Mutating a minibinder against a thioesterase domain-containing protein

The target is a thioesterase domain-containing protein from the Terrabacteria group, possibly a single domain of it: MQSFKTLLRVRHYEMDALGHVNNAVYQNYLEQAAIEHSEHLGATLEVYRELGGVFVMRRVEIDYLRPAVAGDTLEVTTWLKEMRGTRAFRRYEIRKHNEDDLLVTAEALWVWVDAKTMRPRPIPNRLSDKFLPTPNLSATE

The starting design is a helical minibinder of 68 residues: MSKKEVYQFVLSFYEENGLELEDLSEEDFVAQFNEEQIEKFLKEELAVFKEKGIDTSEFEKFIKKYEQ

This is the structural model for those sequences.
């Protein structure tokens, strides 16, 4: 499974009263990284419109290990752990750029839903093939 | 075998192993999944159960029965 990395610079208005990135802001970073990863794979909003659906985040677990501050450049690494039926499980790691220390880890449950009714539907093969292409079984054969 | 029976087996298997089947109701499963999607779903679930180290023998028997 190949991970995707993206960079962002923390803005001053994202700080909380303690002078650190507000915990709520990290969810915005996670959603943005997922969008950029999807676009990188060709799973764009136009493709979602053609398929009549959208991924929505149903639940996220976020571990806040070390703070970030305004001016930091963060590296968000994300990958799909698995897809099952209507559900996609995504992992995230956030570090300061070029540093090894983890600032945040997360796991999110995304659900493919009908764009009009918002009810869960099976993830189309066209999407699952982009995110988790048919396993390269030859890597272990 | 009906879609309801398939869903109830999967749900029961989750419960017996201390797992929660999240964000997939019986109503949506029956309404939204076709036969090909059910087969794919069962294989995907089996792979995850094996990775978790769960005894999958009953699940594998069920899949064989469904594919008949």
């Amino acid at each position: 499974m190949q991970s995707f990395k993206t960079l962002l610079r923390v803005r001053h208005y994202e700080m909380d009263a303690l002078g650190h990135v507000n915990n709520a802001v990290y969810q915005n970073y996670l959603e943005q990284a997922a969008i950029e990863h999807s676009e990188h794979l060709g799973a764009t909003l136009e493709v979602y419109r053609e398929l009549g659906g959208v991924f929505v985040m149903r639940r996220v677990e976020i571990d806040y290990l070390r703070p970030a501050v305004a001016g930091d450049t963060l590296e968000v690494t994300t990958w799909l752990k698995e897809m099952r039926g209507t559900r996609a499980f995504r992992r995230y790691e956030i570090r300061k750029h070029n540093e090894d220390d983890l600032l945040v880890t997360a796991e999110a449950l995304w659900v493919w839903v009908d764009a009009k009714t918002m009810r869960p539907r099976p993830i189309p093969n066209r999407l699952s093939d982009k995110f988790l292409p048919t396993p390269n079984l030859s890597a272990t054969e | 075998m009906s879609k309801k029976e398939v869903y109830q087996f999967v749900l029961s298997f989750y419960e017996e192993n201390g797992l929660e089947l999240e964000d997939l109701s019986e109503e949506d499963f029956v309404a939204q999944f076709n036969e090909e999607q059910i087969e794919k779903f069962l294989k995907e679930e089996l792979a995850v159960f094996k990775e978790k180290g769960i005894d999958t023998s009953e699940f594998e028997k069920f899949i064989k029965k469904y594919e008949q």

The site on the target is rich in arginine. Its strands present Arg58, Arg59, Arg84 and Arg87, along with acidic Glu82 and nonpolar Leu109 and Val111. Loops supply Gly85, Thr86 and the stretch from Arg119 to Pro122, and a helix adds Asn125 and Ser128.

Each step mutates the baseline, meaning the best design so far. All structures and binding effects here are computed predictions, not experimental measurements.

Step 1. The mutation is glutamate 44 to glutamine, in the binder's third helix. Glu44 rests against target Arg84 and hydrogen bonds to the backbone of Gly85. The model suggests that affinity stays about where it was, so the baseline is unchanged. Gln44 keeps both contacts and adds a hydrogen bond to the backbone of target Met83, while binder Glu27 settles against target Arg119. The negative charge at position 44 appears dispensable.

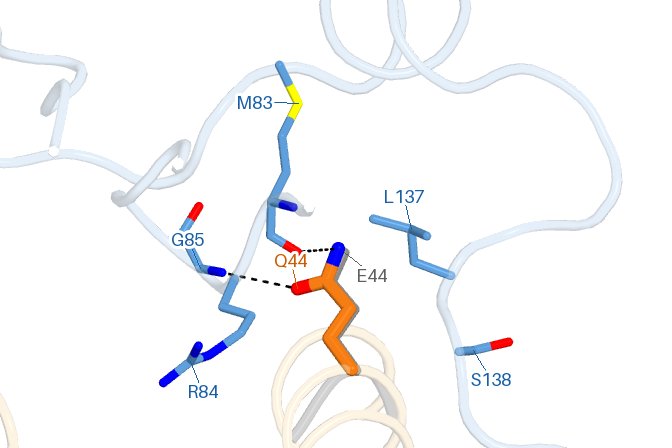
Glutamate 44 (gray) to glutamine (orange), with target residues including Met83, Arg84 and Gly85 in blue. In every panel, a dashed line is a polar contact in that particular model; the text counts only contacts that most of the models share.

Step 2. Glutamate 44 to histidine puts a ring in place of the flexible chain beside target Arg84 and Gly85. The predicted hold on the target is looser, and the mutation is dropped. The complex cannot be modelled with confidence, so an awkward fit of the ring is only a possible explanation.

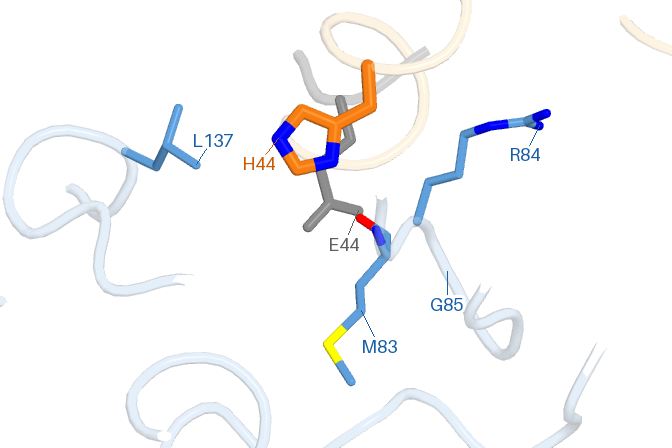
Glutamate 44 to histidine, with target Met83, Arg84 and Gly85.

Step 3. Two mutations come together: aspartate 23 to glutamate in a binder loop, and glutamine 37 to leucine in the third helix. Asp23 forms a salt bridge with target Arg58 and touches Val111, while Gln37 lies against target Pro122. With both changes, the binder is predicted to grip better, and it becomes the baseline. Glu23 keeps the old contacts, reaches target Arg87 and hydrogen bonds through its own backbone to Thr86. Leu37 stays on Pro122. Elsewhere, binder Asp28 gains a salt bridge to target Arg121, Gln32 meets target Pro122 and Glu36 hydrogen bonds to target Asn125, though Glu22 leaves target Leu109. Glutamate's longer reach and leucine's nonpolar match to proline could each help, and this step cannot separate them.

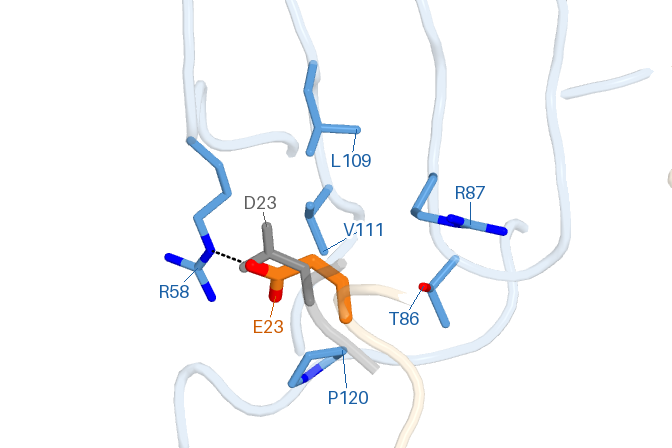
Aspartate 23 to glutamate, with target Arg58, Thr86, Arg87 and Val111.

Step 4. Phenylalanine 41 to isoleucine changes a third-helix residue that lies on target Arg84 and Gly85. Checked in silico, it looks like a large downgrade, and Phe41 stays. No reliable binding arrangement emerges. Glycine leaves the backbone accessible to a broad, flat ring, and branched isoleucine probably covers such a surface poorly.

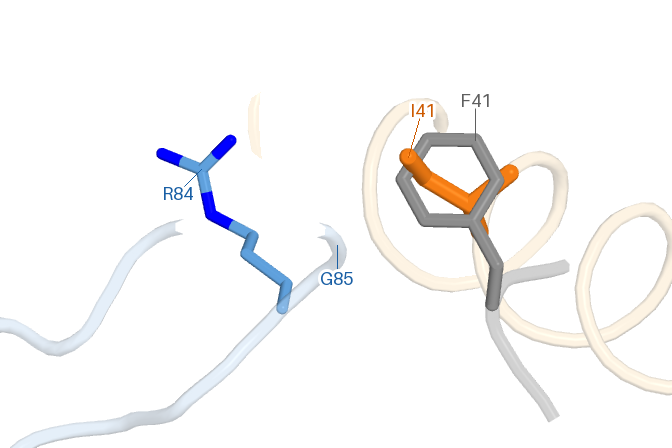
Phenylalanine 41 to isoleucine, with target Arg84 and Gly85.

Step 5. Glutamate 44 to aspartate shortens the side chain that touches target Arg84 and bonds to the Gly85 backbone. The aspartate form is predicted to grip more tightly and becomes the baseline. Yet Asp44 only grazes target Met83, and binder Lys40 loses its hydrogen bonds to target Asn125 and Ser128. The contacts do not explain this gain.

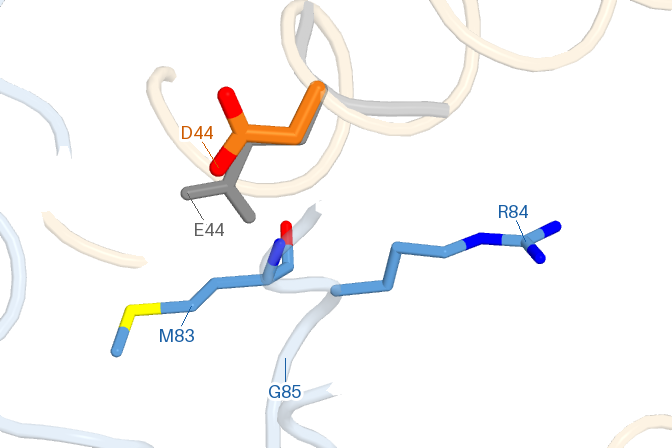
Glutamate 44 to aspartate, with target Met83, Arg84 and Gly85.

Step 6. Phenylalanine 41 to histidine exchanges the ring lying on target Arg84 and Gly85 for a smaller, polar one. The model suggests that affinity is far lower than before, so Phe41 is retained. His41 still touches Gly85 and even hydrogen bonds to its backbone, but no longer leans on Arg84. Taken with the isoleucine result, this suggests that the position needs both a broad ring and nonpolar character.

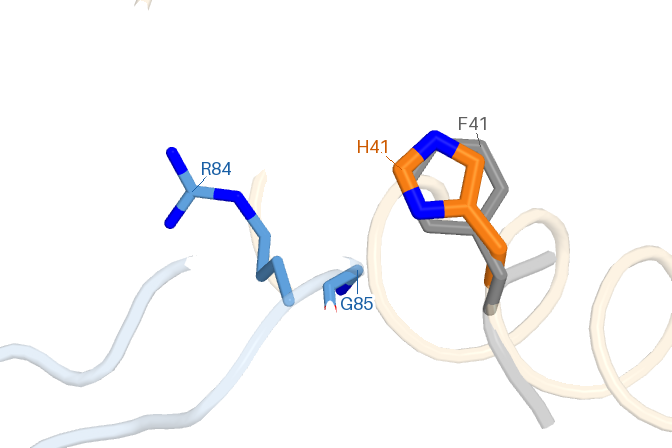
Phenylalanine 41 to histidine, with target Arg84 and Gly85.

Step 7. Glutamate 67 to aspartate alters a residue in the binder's fourth helix that has no lasting contact with the target. The modelled hold is much as it was, and the baseline stands. Asp67 finds no regular partner either, as might be expected for a conservative change outside the interface.

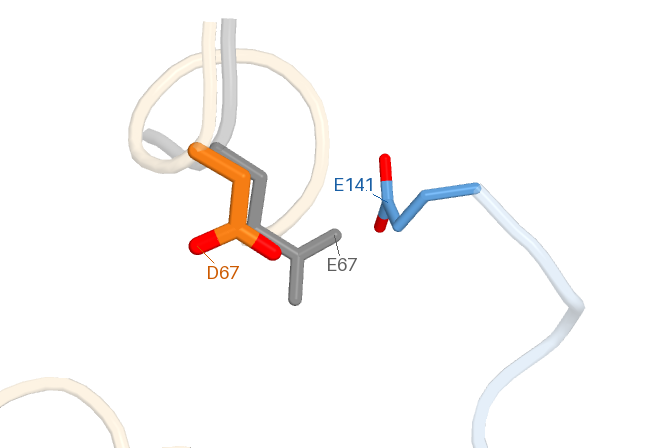
Glutamate 67 to aspartate, with target Glu141.

Step 8. Glutamate 23 to serine trims the loop residue that pairs with target Arg58 and contacts Thr86, Arg87 and Val111. With serine, the binder is predicted to grip far worse, and the mutation is discarded. Its placement on the target is uncertain. A short, neutral side chain presumably supplies neither the salt bridge nor the reach across this patch.

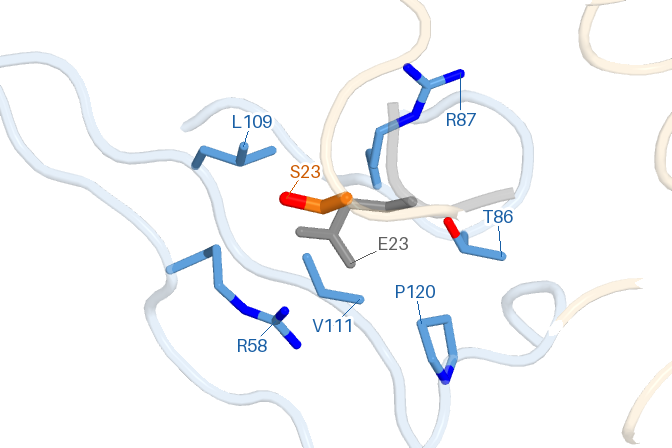
Glutamate 23 to serine, with target Arg58, Thr86, Arg87 and Val111.

Step 9. Glutamate 22 to tryptophan replaces the neighbouring loop residue, which forms a salt bridge with target Arg59. In silico this looks like a major downgrade, so Glu22 remains. There is no dependable structure to inspect, and the cause could be the lost charge, the added bulk or both.

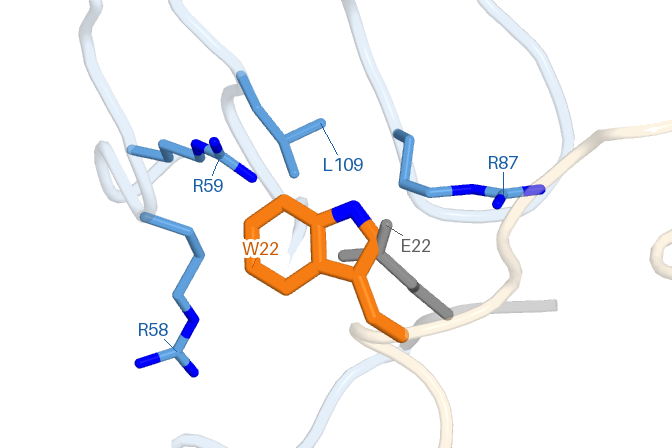
Glutamate 22 to tryptophan, with target Arg58, Arg59, Arg87 and Leu109.

Step 10. Glutamine 32 to glutamate adds a charge in the binder's second helix, where Gln32 sits against target Arg121 and Pro122. The glutamate form is predicted to grip far less tightly and is set aside. The model cannot settle on how it binds. An acid beside arginine sounds attractive, but binder Glu27 and Asp28 are already nearby, and Asp28 pairs with Arg121. Another carboxylate may repel these acids, or be costly to strip of water against proline.

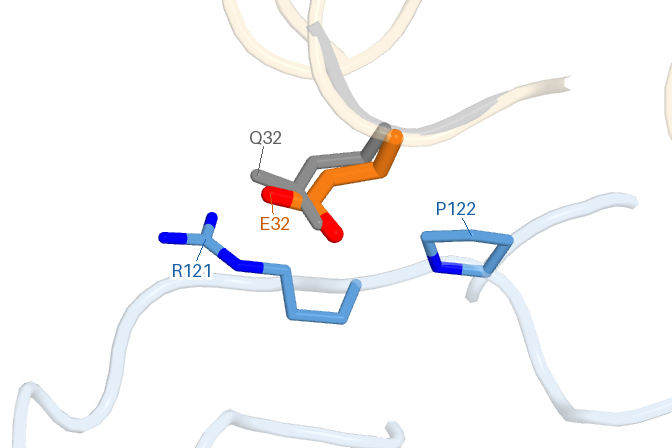
Glutamine 32 to glutamate, overlaid on the earlier design's pose, with target Arg121 and Pro122.

Step 11. Glutamate 23 to aspartate restores the original residue at the position contacting target Arg58, Thr86, Arg87 and Val111, with binder Leu37 and Asp44 still in place. The model suggests much lower affinity, and Glu23 is kept. The variant has no trustworthy placement. Since the charge is unchanged, side-chain length seems to matter. This reversal supports a role for Glu23 in the gain at step 3, although the contribution of Leu37 remains unknown.

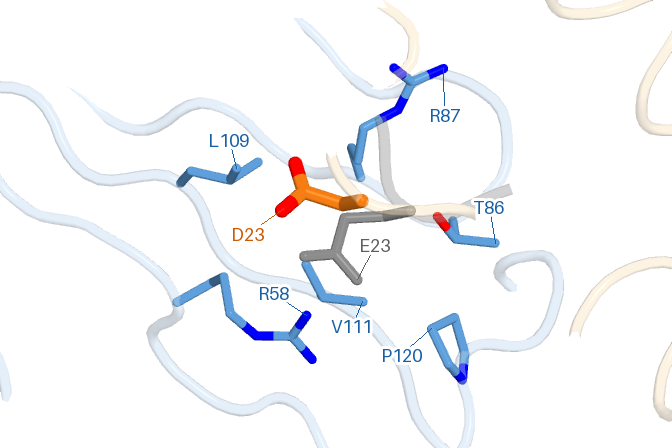
Glutamate 23 to aspartate, with target Arg58, Thr86, Arg87 and Val111.

Step 12. Glutamine 32 to tyrosine puts an aromatic ring where the amide meets target Arg121 and Pro122. The predicted hold is far tighter, and this design becomes the baseline. Tyr32 lies against both residues and adds a hydrogen bond to Arg121, while binder Glu27 gives up its salt bridge to target Arg119. Aromatic faces pair well with proline and arginine, so tyrosine probably offers better packing than glutamine while avoiding glutamate's charge.

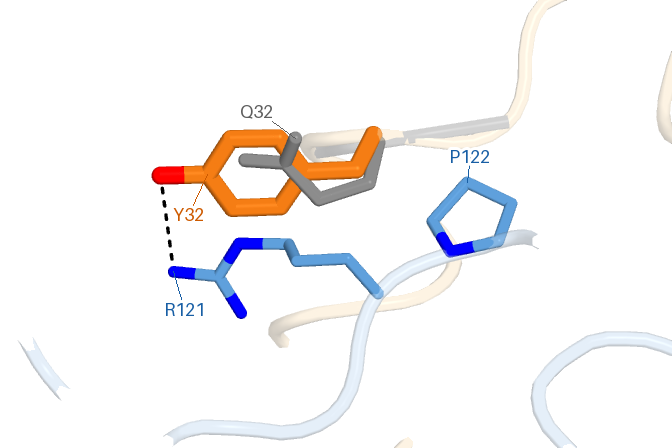
Glutamine 32 to tyrosine, with target Arg121 and Pro122.

Step 13. Leucine 46 to phenylalanine enlarges a third-helix residue that makes no consistent target contact. With it, the binder is expected to grip about the same, and the baseline keeps Leu46. Phe46 does not engage the target either. Binder Lys40 gains a hydrogen bond to target Thr134, and binder Glu51 is no longer close to the like-charged target Glu82, but these shifts bring no evident benefit.

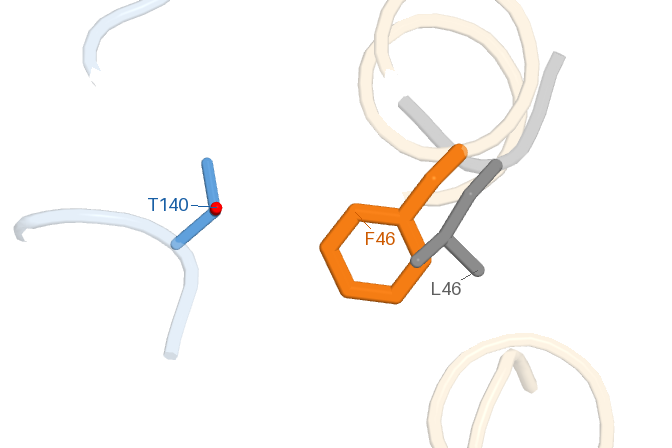
Leucine 46 to phenylalanine, with target Thr140.

Step 14. Aspartate 44 to glutamine lengthens a side chain that only brushes target Met83. Checked computationally, it looks like a wash, so Asp44 stays. Gln44 hydrogen bonds to the backbones of target Met83 and Gly85 and rests on Met83 and Arg84. Binder Lys40 also gains a hydrogen bond to target Ser128 and a salt bridge to Asp129. Polar contacts replace bonds to water, which may be why adding them yields so little here.

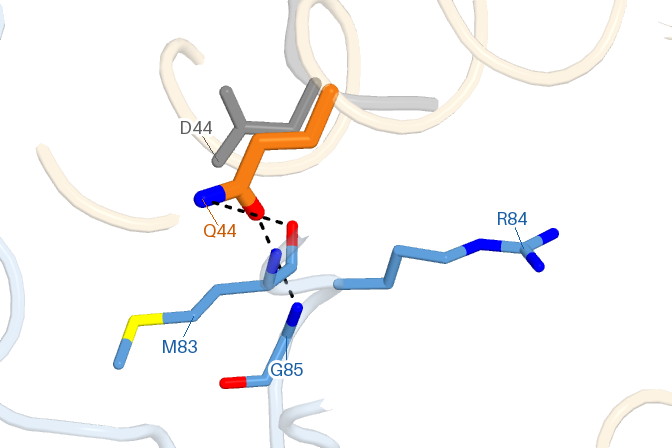
Aspartate 44 to glutamine, with target Met83, Arg84 and Gly85.

Step 15. Tyrosine 14 to phenylalanine removes the hydroxyl from a first-helix residue that hydrogen bonds to target Arg84 and Arg87. The phenylalanine form grips less tightly in the model and is not adopted. Phe14 has no stable target contact. Binder Phe41 also slips off target Arg84 and Val48 off target Glu82, although Glu22 gains a salt bridge to target Arg87. The hydroxyl may help position the arginines for other binder residues to lean on.

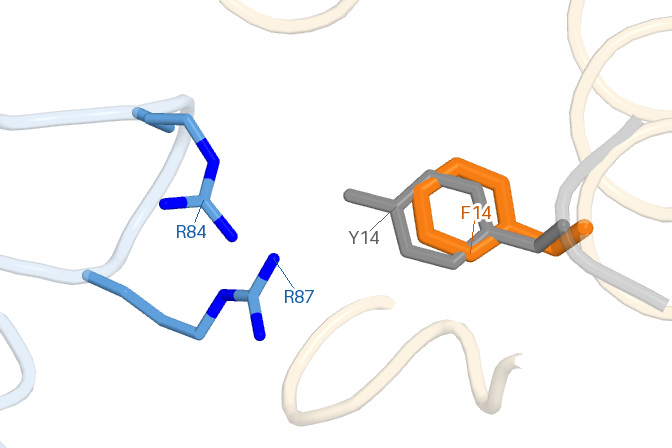
Tyrosine 14 to phenylalanine, with target Arg84 and Arg87.

Step 16. Glutamate 23 to leucine makes a nonpolar residue of the one that pairs with target Arg58 and contacts Thr86, Arg87 and Val111. The computed hold is looser, and Glu23 stays. Leu23 keeps the packing and the backbone hydrogen bond and also touches target Leu109 and Pro120, but it cannot form the salt bridge. The loss is milder than with serine or aspartate on the earlier baseline, suggesting that filling this patch matters and that charge adds to it.

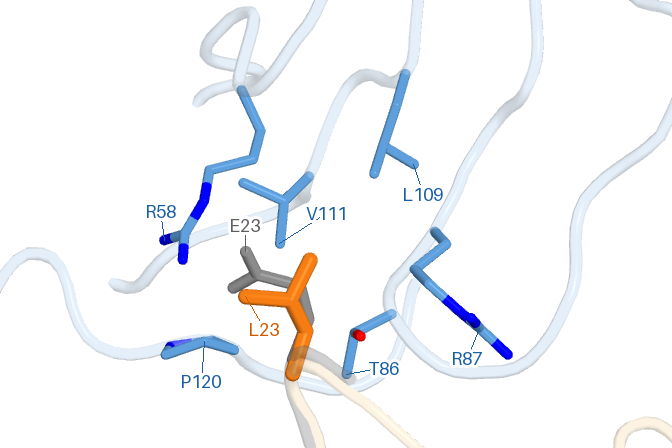
Glutamate 23 to leucine, with target Arg58, Thr86, Arg87, Leu109, Val111 and Pro120.

Step 17. Aspartate 28 to tryptophan replaces a second-helix acid that forms salt bridges with target Arg119 and Arg121. With tryptophan, the binder is predicted to grip far worse, and the baseline is unchanged. No convincing complex is found. A bulky neutral ring cannot balance the arginines' charge and may also crowd their loop.

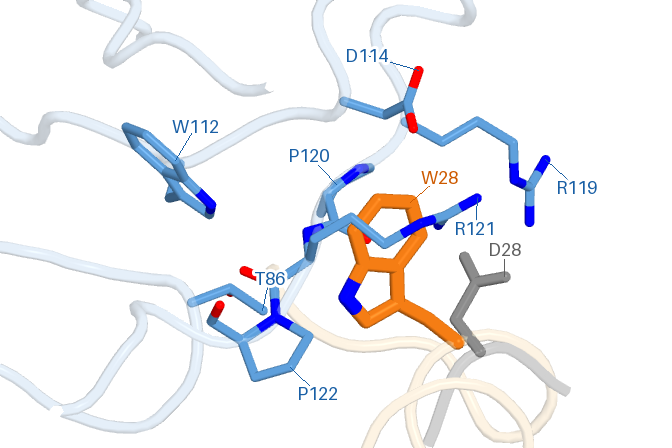
Aspartate 28 to tryptophan, overlaid on the earlier design's pose, with target residues including Arg119, Pro120, Arg121 and Pro122.

Step 18. Tyrosine 14 to asparagine is combined with leucine 46 to phenylalanine. Tyr14 hydrogen bonds to target Arg84 and Arg87, whereas Leu46 has no regular target partner. In silico the pair looks like a large downgrade, and neither is kept. Asn14 bonds only to Arg84, and Phe46 remains unengaged. The backbones of binder Glu20 and Glu22 now bond to target Arg87, and binder Phe33 loses touch with target Thr86. Because Phe46 alone makes little difference in step 13, Asn14 is the likelier cause, perhaps being too short to engage both arginines.

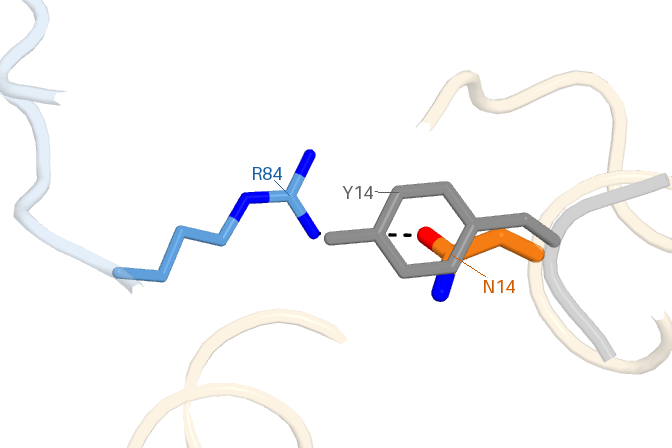
Tyrosine 14 to asparagine, with the earlier binder overlaid on the new pose and target Arg84 shown.

The best design overall is the one from step 12: MSKKEVYQFVLSFYEENGLELEELSEEDFVAYFNEELIEKFLKDELAVFKEKGIDTSEFEKFIKKYEQ

It carries aspartate 23 to glutamate, glutamine 32 to tyrosine, glutamine 37 to leucine and glutamate 44 to aspartate. It is predicted to bind far better than the starting design, and its interface is modelled with confidence.

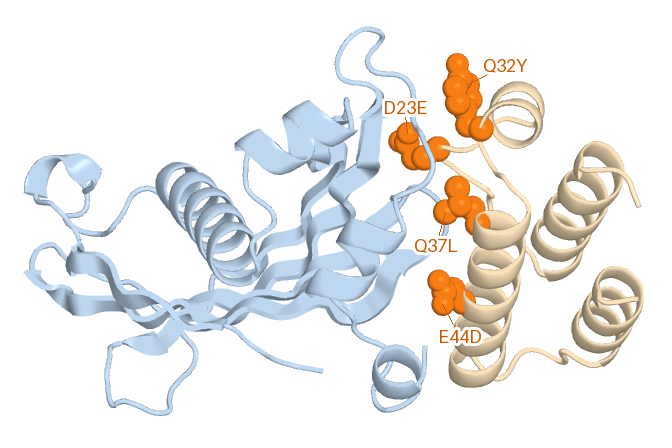
The final complex, with the target in pale blue, the binder in pale orange and the side chains that differ from the start as orange spheres.

Against this target, the predictions favor acids placed to meet particular arginines: binder Glu22 at target Arg59, Glu23 at target Arg58, and Asp28 at target Arg119 and Arg121. Position 23 does best with both the length and the charge of glutamate. They also favor aromatic rings, with Tyr14 bonding to target Arg84 and Arg87, Tyr32 lying on target Arg121 and Pro122, and Phe41 covering target Arg84 and Gly85. Binder Phe33, Glu36, Leu37, Glu45 and Val48 add further contacts, but their individual worth is untested. Position 44 accepts aspartate or glutamine, and the single changes at positions 46 and 67 matter little.

The predictions disfavor shortening or neutralizing Glu23, replacing Glu22 or Asp28 with tryptophan, exchanging Phe41 for a branched or polar residue, giving up Tyr14's hydrogen bonds, and putting histidine at position 44. They also caution against adding acid simply because the site is basic: at position 32, right beside a target arginine, they strongly prefer tyrosine to glutamate.